# A nanobody against a Neisseriales response regulator receiver domain

The nanobody covers a mostly helical surface of its target, a response regulator receiver domain-containing protein from Neisseriales. The patch combines nonpolar side chains with arginines and glutamates, and it extends onto a loop containing proline.

Target sequence: MSKQVLIVDDSRVSRMLARAYLEESRPDWQFFEASCGEDAIALVQKEAIELVTLDVNMPGMSGLAAGEQILRLRPKAQVVVLSANVQSSVRQRAESLGMQFLQKPITESTIARLLELVEGT

Starting nanobody: QLQLVESGGGLVQAGGSMRLSCAASGSISFVLMGWHRQAPGKQRELVAAIVLGRIWYDDSVKGRFTISRDNTKNTVYLQMNSLKVEDTAVYYCARYPADNPDVVYWGQGTQVTVSS

Predicted structure:
Amino acid sequence: MSKQVLIVDDSRVSRMLARAYLEESRPDWQFFEASCGEDAIALVQKEAIELVTLDVNMPGMSGLAAGEQILRLRPKAQVVVLSANVQSSVRQRAESLGMQFLQKPITESTIARLLELVEGT
Amino acid sequence: QLQLVESGGGLVQAGGSMRLSCAASGSISFVLMGWHRQAPGKQRELVAAIVLGRIWYDDSVKGRFTISRDNTKNTVYLQMNSLKVEDTAVYYCARYPADNPDVVYWGQGTQVTVSS
């Protein structure tokens, strides 16, 4: 079944990597992109987004703050935050807000883990 | 140590074509590769990128430039057609490491000069 997926990262390269790996694995999914938290929130209000991937470190609104607002707007959406920071406090904060956490870098294995999280259960 | 070596630049008249090559000393399979350019007095900008089956072009070059790769030669190409004076720049090959895409490996650059 097709999913509506929003990829949020201020880095075009990071979005391109994530999208390329996801498209390789799930060619029937539909993708949207945003370069900041504010644009991500606007897209979520406009499109029936089911999965959001969010970089934690973005200029302006942080990925954690954006994810929290997205979940208020779309409580059934899955939000997965991506961070290069391995500190357990970042993971624990994301999870306490109802988000899932994956460690960067974006690789084949990271995307496989993402797919397990969102398609498992 | 990964090395990136660009070639193919030079002088060309507006409306002409030119092909740039970037030879990498290591494998470029599954690696995001890009072409950037820096015009005099301007910031370096990404103009084309390729990873797996996905290609991206900046709007200023879309339809005129084609990025491609040959994984057996570890080489990335930029075919530039319908060149304009504003395409004049130093063109840099870039590799984005999968483990840290904020760290870019740069080639030495190749000058492209488009005369009217």

Residues are numbered sequentially along each chain, with no antibody numbering scheme. All structures and outcomes here are computed rather than measured, with each mutation judged from a prediction of the interface.

In the starting model, CDR2 lies across target Met16 and Ala20. In CDR1, Leu32 touches target Val13 and Met16, and Phe30 has a backbone hydrogen bond with target Tyr21. CDR3 reaches target Val13 and Pro105. Each candidate is made from the best design so far, called the reference, and is compared with it.

## CDR2 beside target Met16

The first candidate changes binder Ile50 to Pro, at a position that only grazes target Met16. It comes out far behind in the prediction, and the starting design remains the reference. No reliable binding geometry emerges. Since Ile50 offers so little direct contact, the likely problem lies within the nanobody: proline restricts the backbone and removes an amide hydrogen, which could distort CDR2.

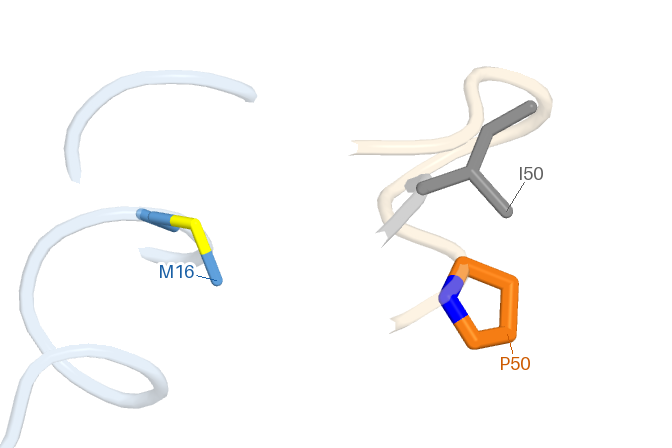
Binder Ile50 to Pro beside target Met16, with the old side chain in gray, the new one in orange and the target in blue. Throughout, dashed lines are the polar contacts of just the one model drawn; the text follows the consensus of the predictions, so the two can differ.

## CDR3 at target Pro105 and Val13

In CDR3, Asp99 to Phe replaces an acidic residue that rests against target Pro105. Predicted binding is essentially unchanged, and the mutation is not kept. Phe99 lies against the same proline, while binder Arg54 gains packing against target Glu23 and loses it against Met16. An aromatic ring can pair well with proline, but it brings no evident net benefit here.

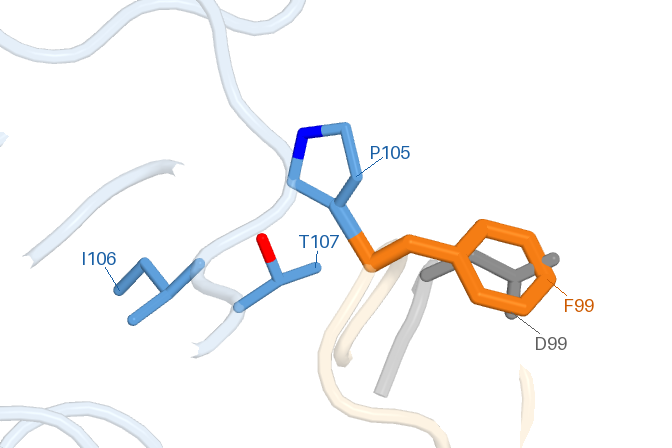
Binder Asp99 to Phe, with target Pro105, Ile106 and Thr107.

Binder Tyr96 sits against target Val13, and Tyr96 to Glu exchanges its ring for a carboxylate. This candidate draws level with the reference in silico, so Tyr stays. Glu96 still touches Val13, although binder Arg54 loses contact with target Met16. The methylene groups of glutamate may supply enough surface to stand in for the ring.

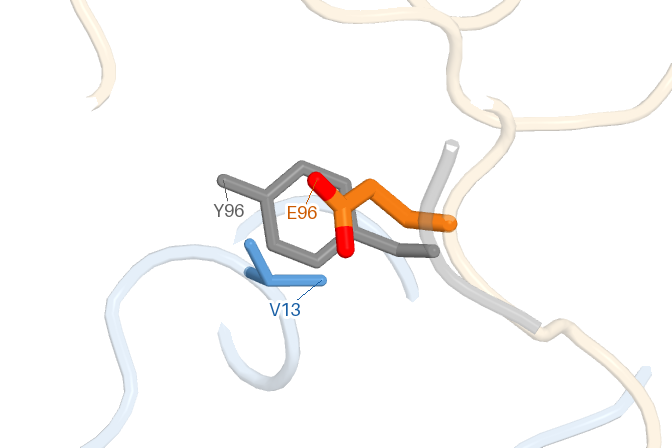
Binder Tyr96 to Glu next to target Val13.

Asp99 to Lys reverses the charge of the binder residue lying on target Pro105. The mutation is predicted to be harmless, with no gain to carry forward. Lys99 only brushes target Pro105 and Thr107, and binder Arg54 again leaves target Met16. Charge at position 99 appears to matter little.

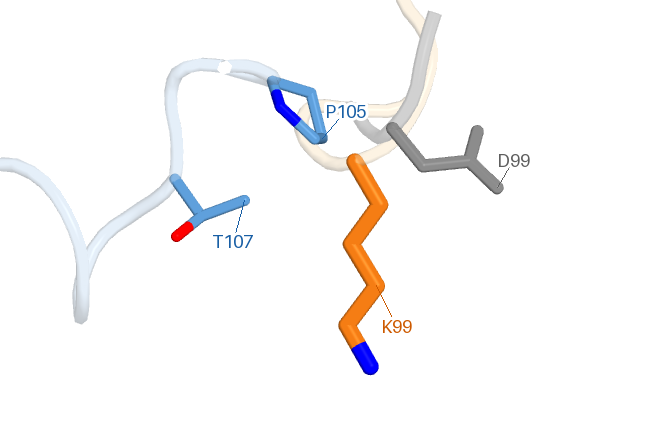
Binder Asp99 to Lys near target Pro105 and Thr107.

Another candidate carries Tyr96 to Ile, placing a branched aliphatic side chain where the binder's ring meets target Val13. It performs about as well as the reference in the prediction and does not replace it. Ile96 maintains the Val13 contact, which suggests that neither the ring nor its hydroxyl is required.

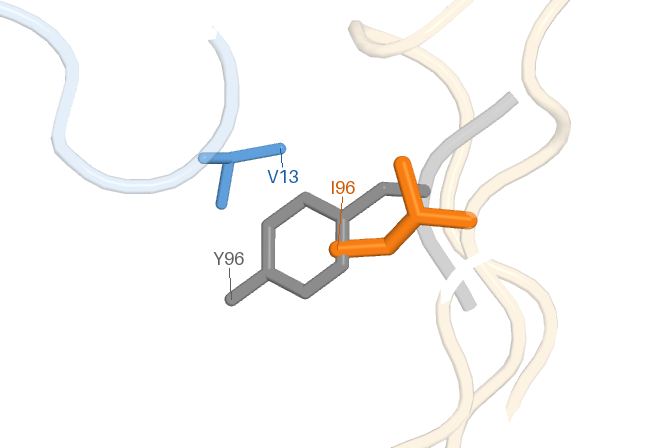
Binder Tyr96 to Ile, shown with target Val13.

## CDR2 along the helix from target Met16 to Glu23

Arg54 to Thr shortens a binder side chain that lies along target Met16, Arg19 and Ala20. This arginine forms a salt bridge with target Glu23, but it also sits near the positive charge of Arg19. Predicted binding stays much the same, and the reference stands. Thr54 touches Ala20 and hydrogen bonds to Glu23. Relief from charge repulsion may offset the lost salt bridge and reduced packing.

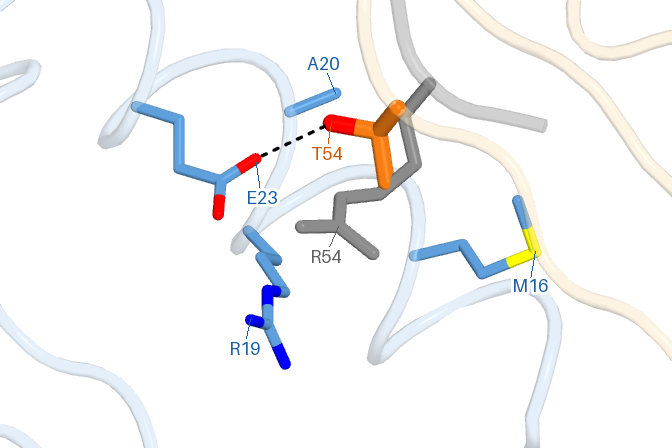
Binder Arg54 to Thr, with target Met16, Arg19, Ala20 and Glu23.

Arg54 to Gly removes the same binder side chain altogether, including the atoms that cover the helix and pair with target Glu23. The candidate underperforms in silico and is dropped. Its placement on the target is uncertain, so new contacts cannot be assigned. Glycine would also relieve the repulsion, but it probably leaves too little packing surface and too flexible a loop.

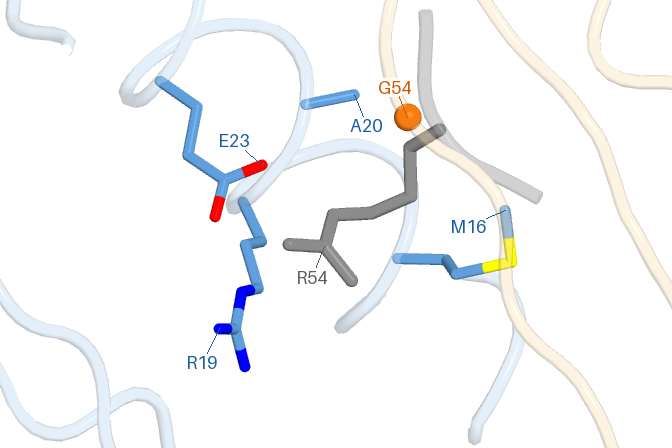
Binder Arg54 to Gly opposite target Met16, Arg19, Ala20 and Glu23.

The methyl group of binder Ala49 touches target Met16, and Ala49 to Tyr puts a large ring in its place. This is predicted to destabilize the complex, so Ala is retained. The model settles on no dependable arrangement of the two proteins. A plausible explanation is crowding, since binder Leu32, Val51 and Trp56 already gather around Met16.

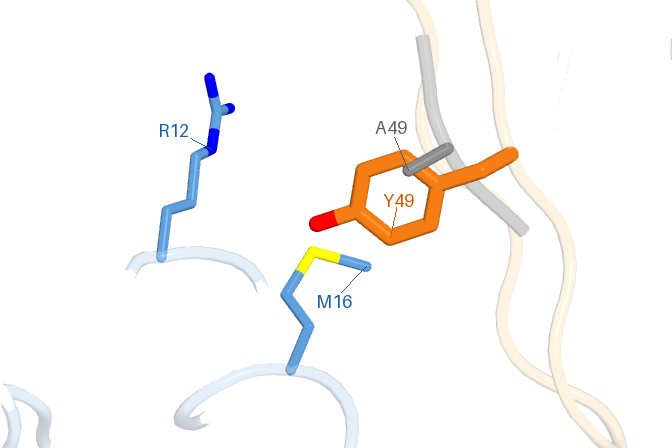
Binder Ala49 to Tyr beside target Arg12 and Met16.

## The CDR3 side of the interface

Tyr96 to Ala cuts the binder residue on target Val13 down to a methyl group. Predicted binding is weaker, and the reference is unchanged. The modelled pose is too uncertain to inspect. Given that Glu and Ile are tolerated, alanine may simply be too short to reach Val13 or to support CDR3.

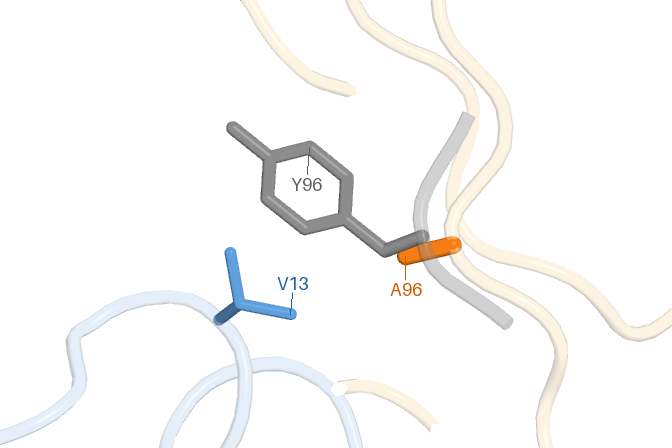
Binder Tyr96 to Ala, with target Val13.

With Asp99 to Ile, the binder's contact on target Pro105 passes to a branched, nonpolar residue. The prediction shows no real difference, and Asp remains. Ile99 makes only glancing contact with Pro105, and binder Arg54 no longer touches target Met16. Acidic, basic, aromatic and aliphatic residues all fare alike at position 99, implying that it contributes little.

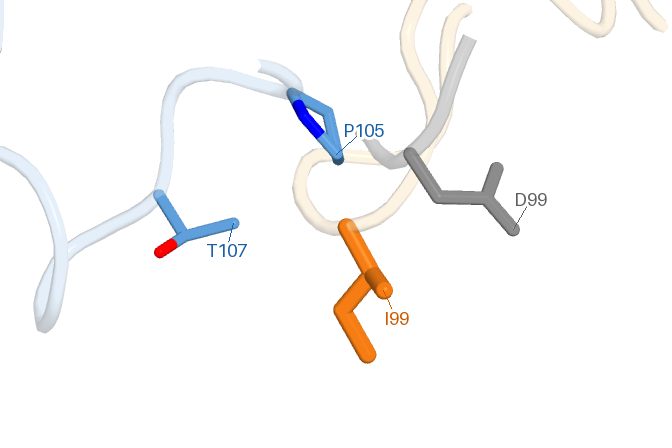
Binder Asp99 to Ile near target Pro105 and Thr107.

## The CDR2 turn around target Ala20

Binder Leu52 nestles against target Ala20 and Tyr21, and Leu52 to Arg makes it longer and positively charged. The mutation is predicted to be harmful and is discarded. No trustworthy pose is available to show why. Leucine probably suits the methyl group and aromatic ring it faces, whereas a charged group would be costly to shield from water there.

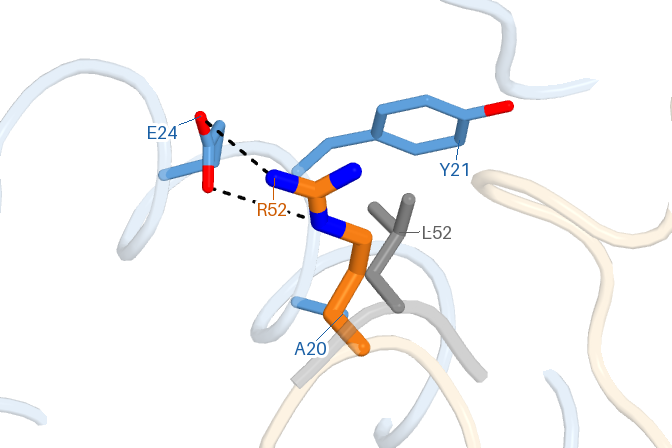
Binder Leu52 to Arg, with target Ala20, Tyr21 and Glu24.

Arg54 to Val replaces the binder arginine that spans target Met16, Arg19 and Ala20 and pairs with Glu23. This candidate outperforms the starting design in silico and becomes the reference. Val54 cannot form the salt bridge, but it still contacts Met16, Arg19 and Ala20. The likely advantage is that it keeps the packing while removing a positive charge beside Arg19, a combination that neither Thr nor Gly appears to offer.

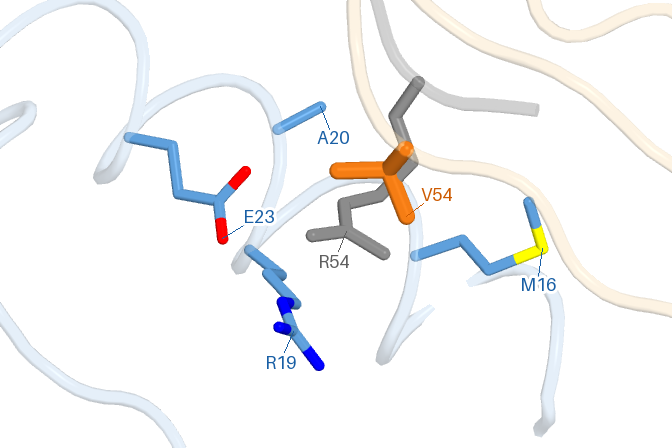
Binder Arg54 to Val opposite target Met16, Arg19, Ala20 and Glu23.

On the Val54 background, Gly53 to Arg adds a long, basic side chain at a binder position with no consistent target contact. Predicted binding is much stronger, and the mutation joins the reference. Arg53 itself only skims target Glu24, while binder Phe30 gains packing against target Tyr21 and Glu108. Attraction to Glu24, or a change in the turn that seats CDR1 more closely, could contribute. The faint direct contact does not by itself explain so large a gain.

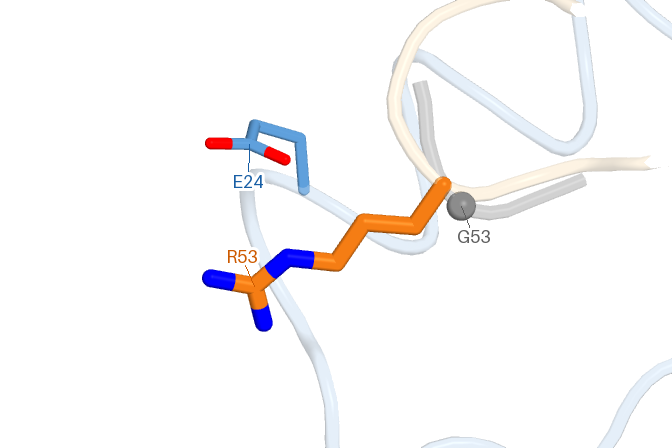
Binder Gly53 to Arg near target Glu24.

## The helix face from target Arg12 to Ala20

Binder Trp56 lies against target Arg12 and Met16, and Trp56 to Tyr gives it a smaller aromatic ring. The candidate comes out behind in the prediction, so Trp stays. Tyr56 touches the same two residues, so a change of partners does not account for the result. The broader indole may cover the methionine and the aliphatic part of the arginine more fully.

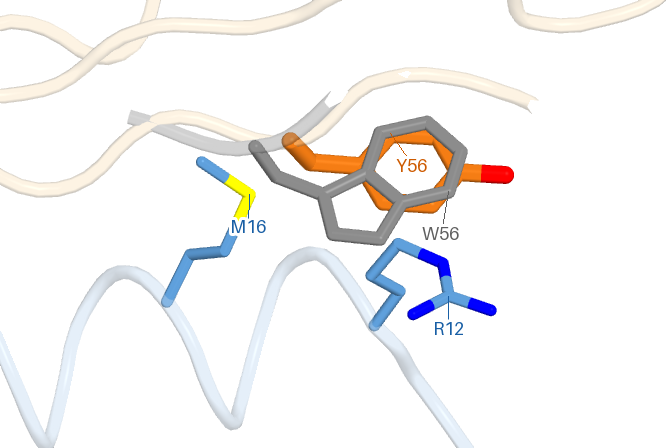
Binder Trp56 to Tyr, with target Arg12 and Met16.

In CDR3, Tyr96 to Arg swaps the ring on target Val13 for a long, flexible, charged side chain. The mutation is predicted to stabilize the complex and is carried forward with Arg53 and Val54. Arg96 still rests on Val13, and no new salt bridge appears, leaving the gain unexplained by its contacts. Its aliphatic stem plausibly provides the reach that Tyr, Glu and Ile share and Ala lacks. Those earlier substitutions were made before the CDR2 changes, so the comparison is indirect.

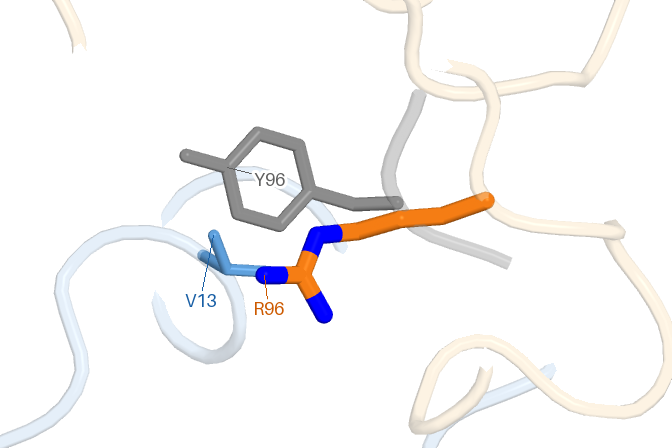
Binder Tyr96 to Arg next to target Val13.

Val54 to Thr exchanges a methyl group for a hydroxyl in the binder residue covering target Met16, Arg19 and Ala20. The candidate underperforms the reference in silico, and Val is kept. Thr54 holds on to Met16 and Ala20 but loses Arg19. Because the two side chains are so similar in shape, the result points to a preference for nonpolar surface. It also agrees with the earlier predictions, in which Thr only matches Arg while Val surpasses it.

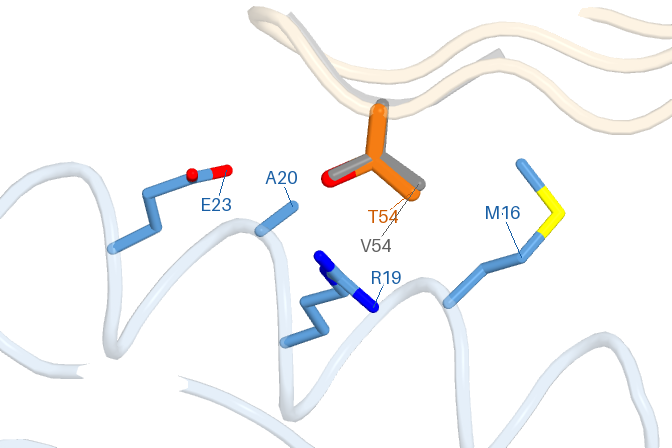
Binder Val54 to Thr, with target Met16, Arg19, Ala20 and Glu23.

## The whole interface

The best design overall combines Gly53 to Arg, Arg54 to Val and Tyr96 to Arg. It comes out far ahead of the starting nanobody in the prediction, and its interface is modelled with confidence.

Final nanobody: QLQLVESGGGLVQAGGSMRLSCAASGSISFVLMGWHRQAPGKQRELVAAIVLRVIWYDDSVKGRFTISRDNTKNTVYLQMNSLKVEDTAVYYCARRPADNPDVVYWGQGTQVTVSS

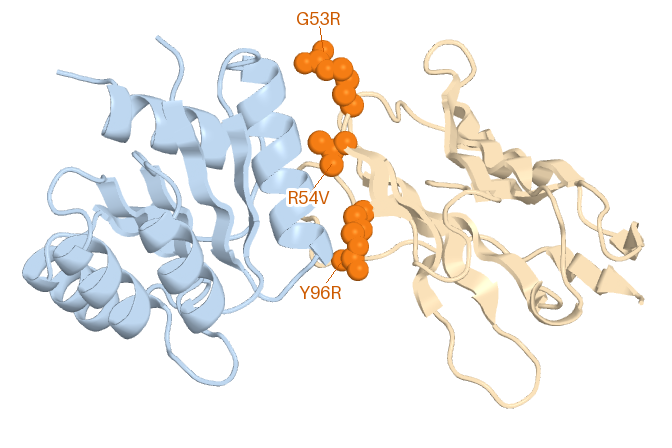
The whole final complex, with the target in pale blue, the binder in pale orange and the side chains that differ from the start as orange spheres.

The predictions favor a binder that covers target Val13, Met16, Leu17, Ala20 and Tyr21 with closely fitting, mostly nonpolar side chains. Met16 is the hub, surrounded by binder Leu32, Ala49, Val51, Val54 and Trp56. Binder Phe30 and Leu52 both meet target Tyr21 and Glu24, and binder Pro101 touches target Leu17 and Pro105. Binder positions 30, 32, 51 and 101 are not varied, so their importance is inferred from contacts alone.

In CDR2, the favored residues are a small Ala at 49, a hydrophobic Leu at 52, Arg over Gly at 53, a compact, nonpolar Val at 54 and a broad Trp at 56. In CDR3, position 96 appears to need enough length to reach target Val13, with Arg the preferred choice, while position 99 accepts varied chemistry. The predictions argue against proline at 50, a bulky ring at 49, arginine at 52, glycine or threonine in place of Val54, a smaller ring at 56 and alanine at 96.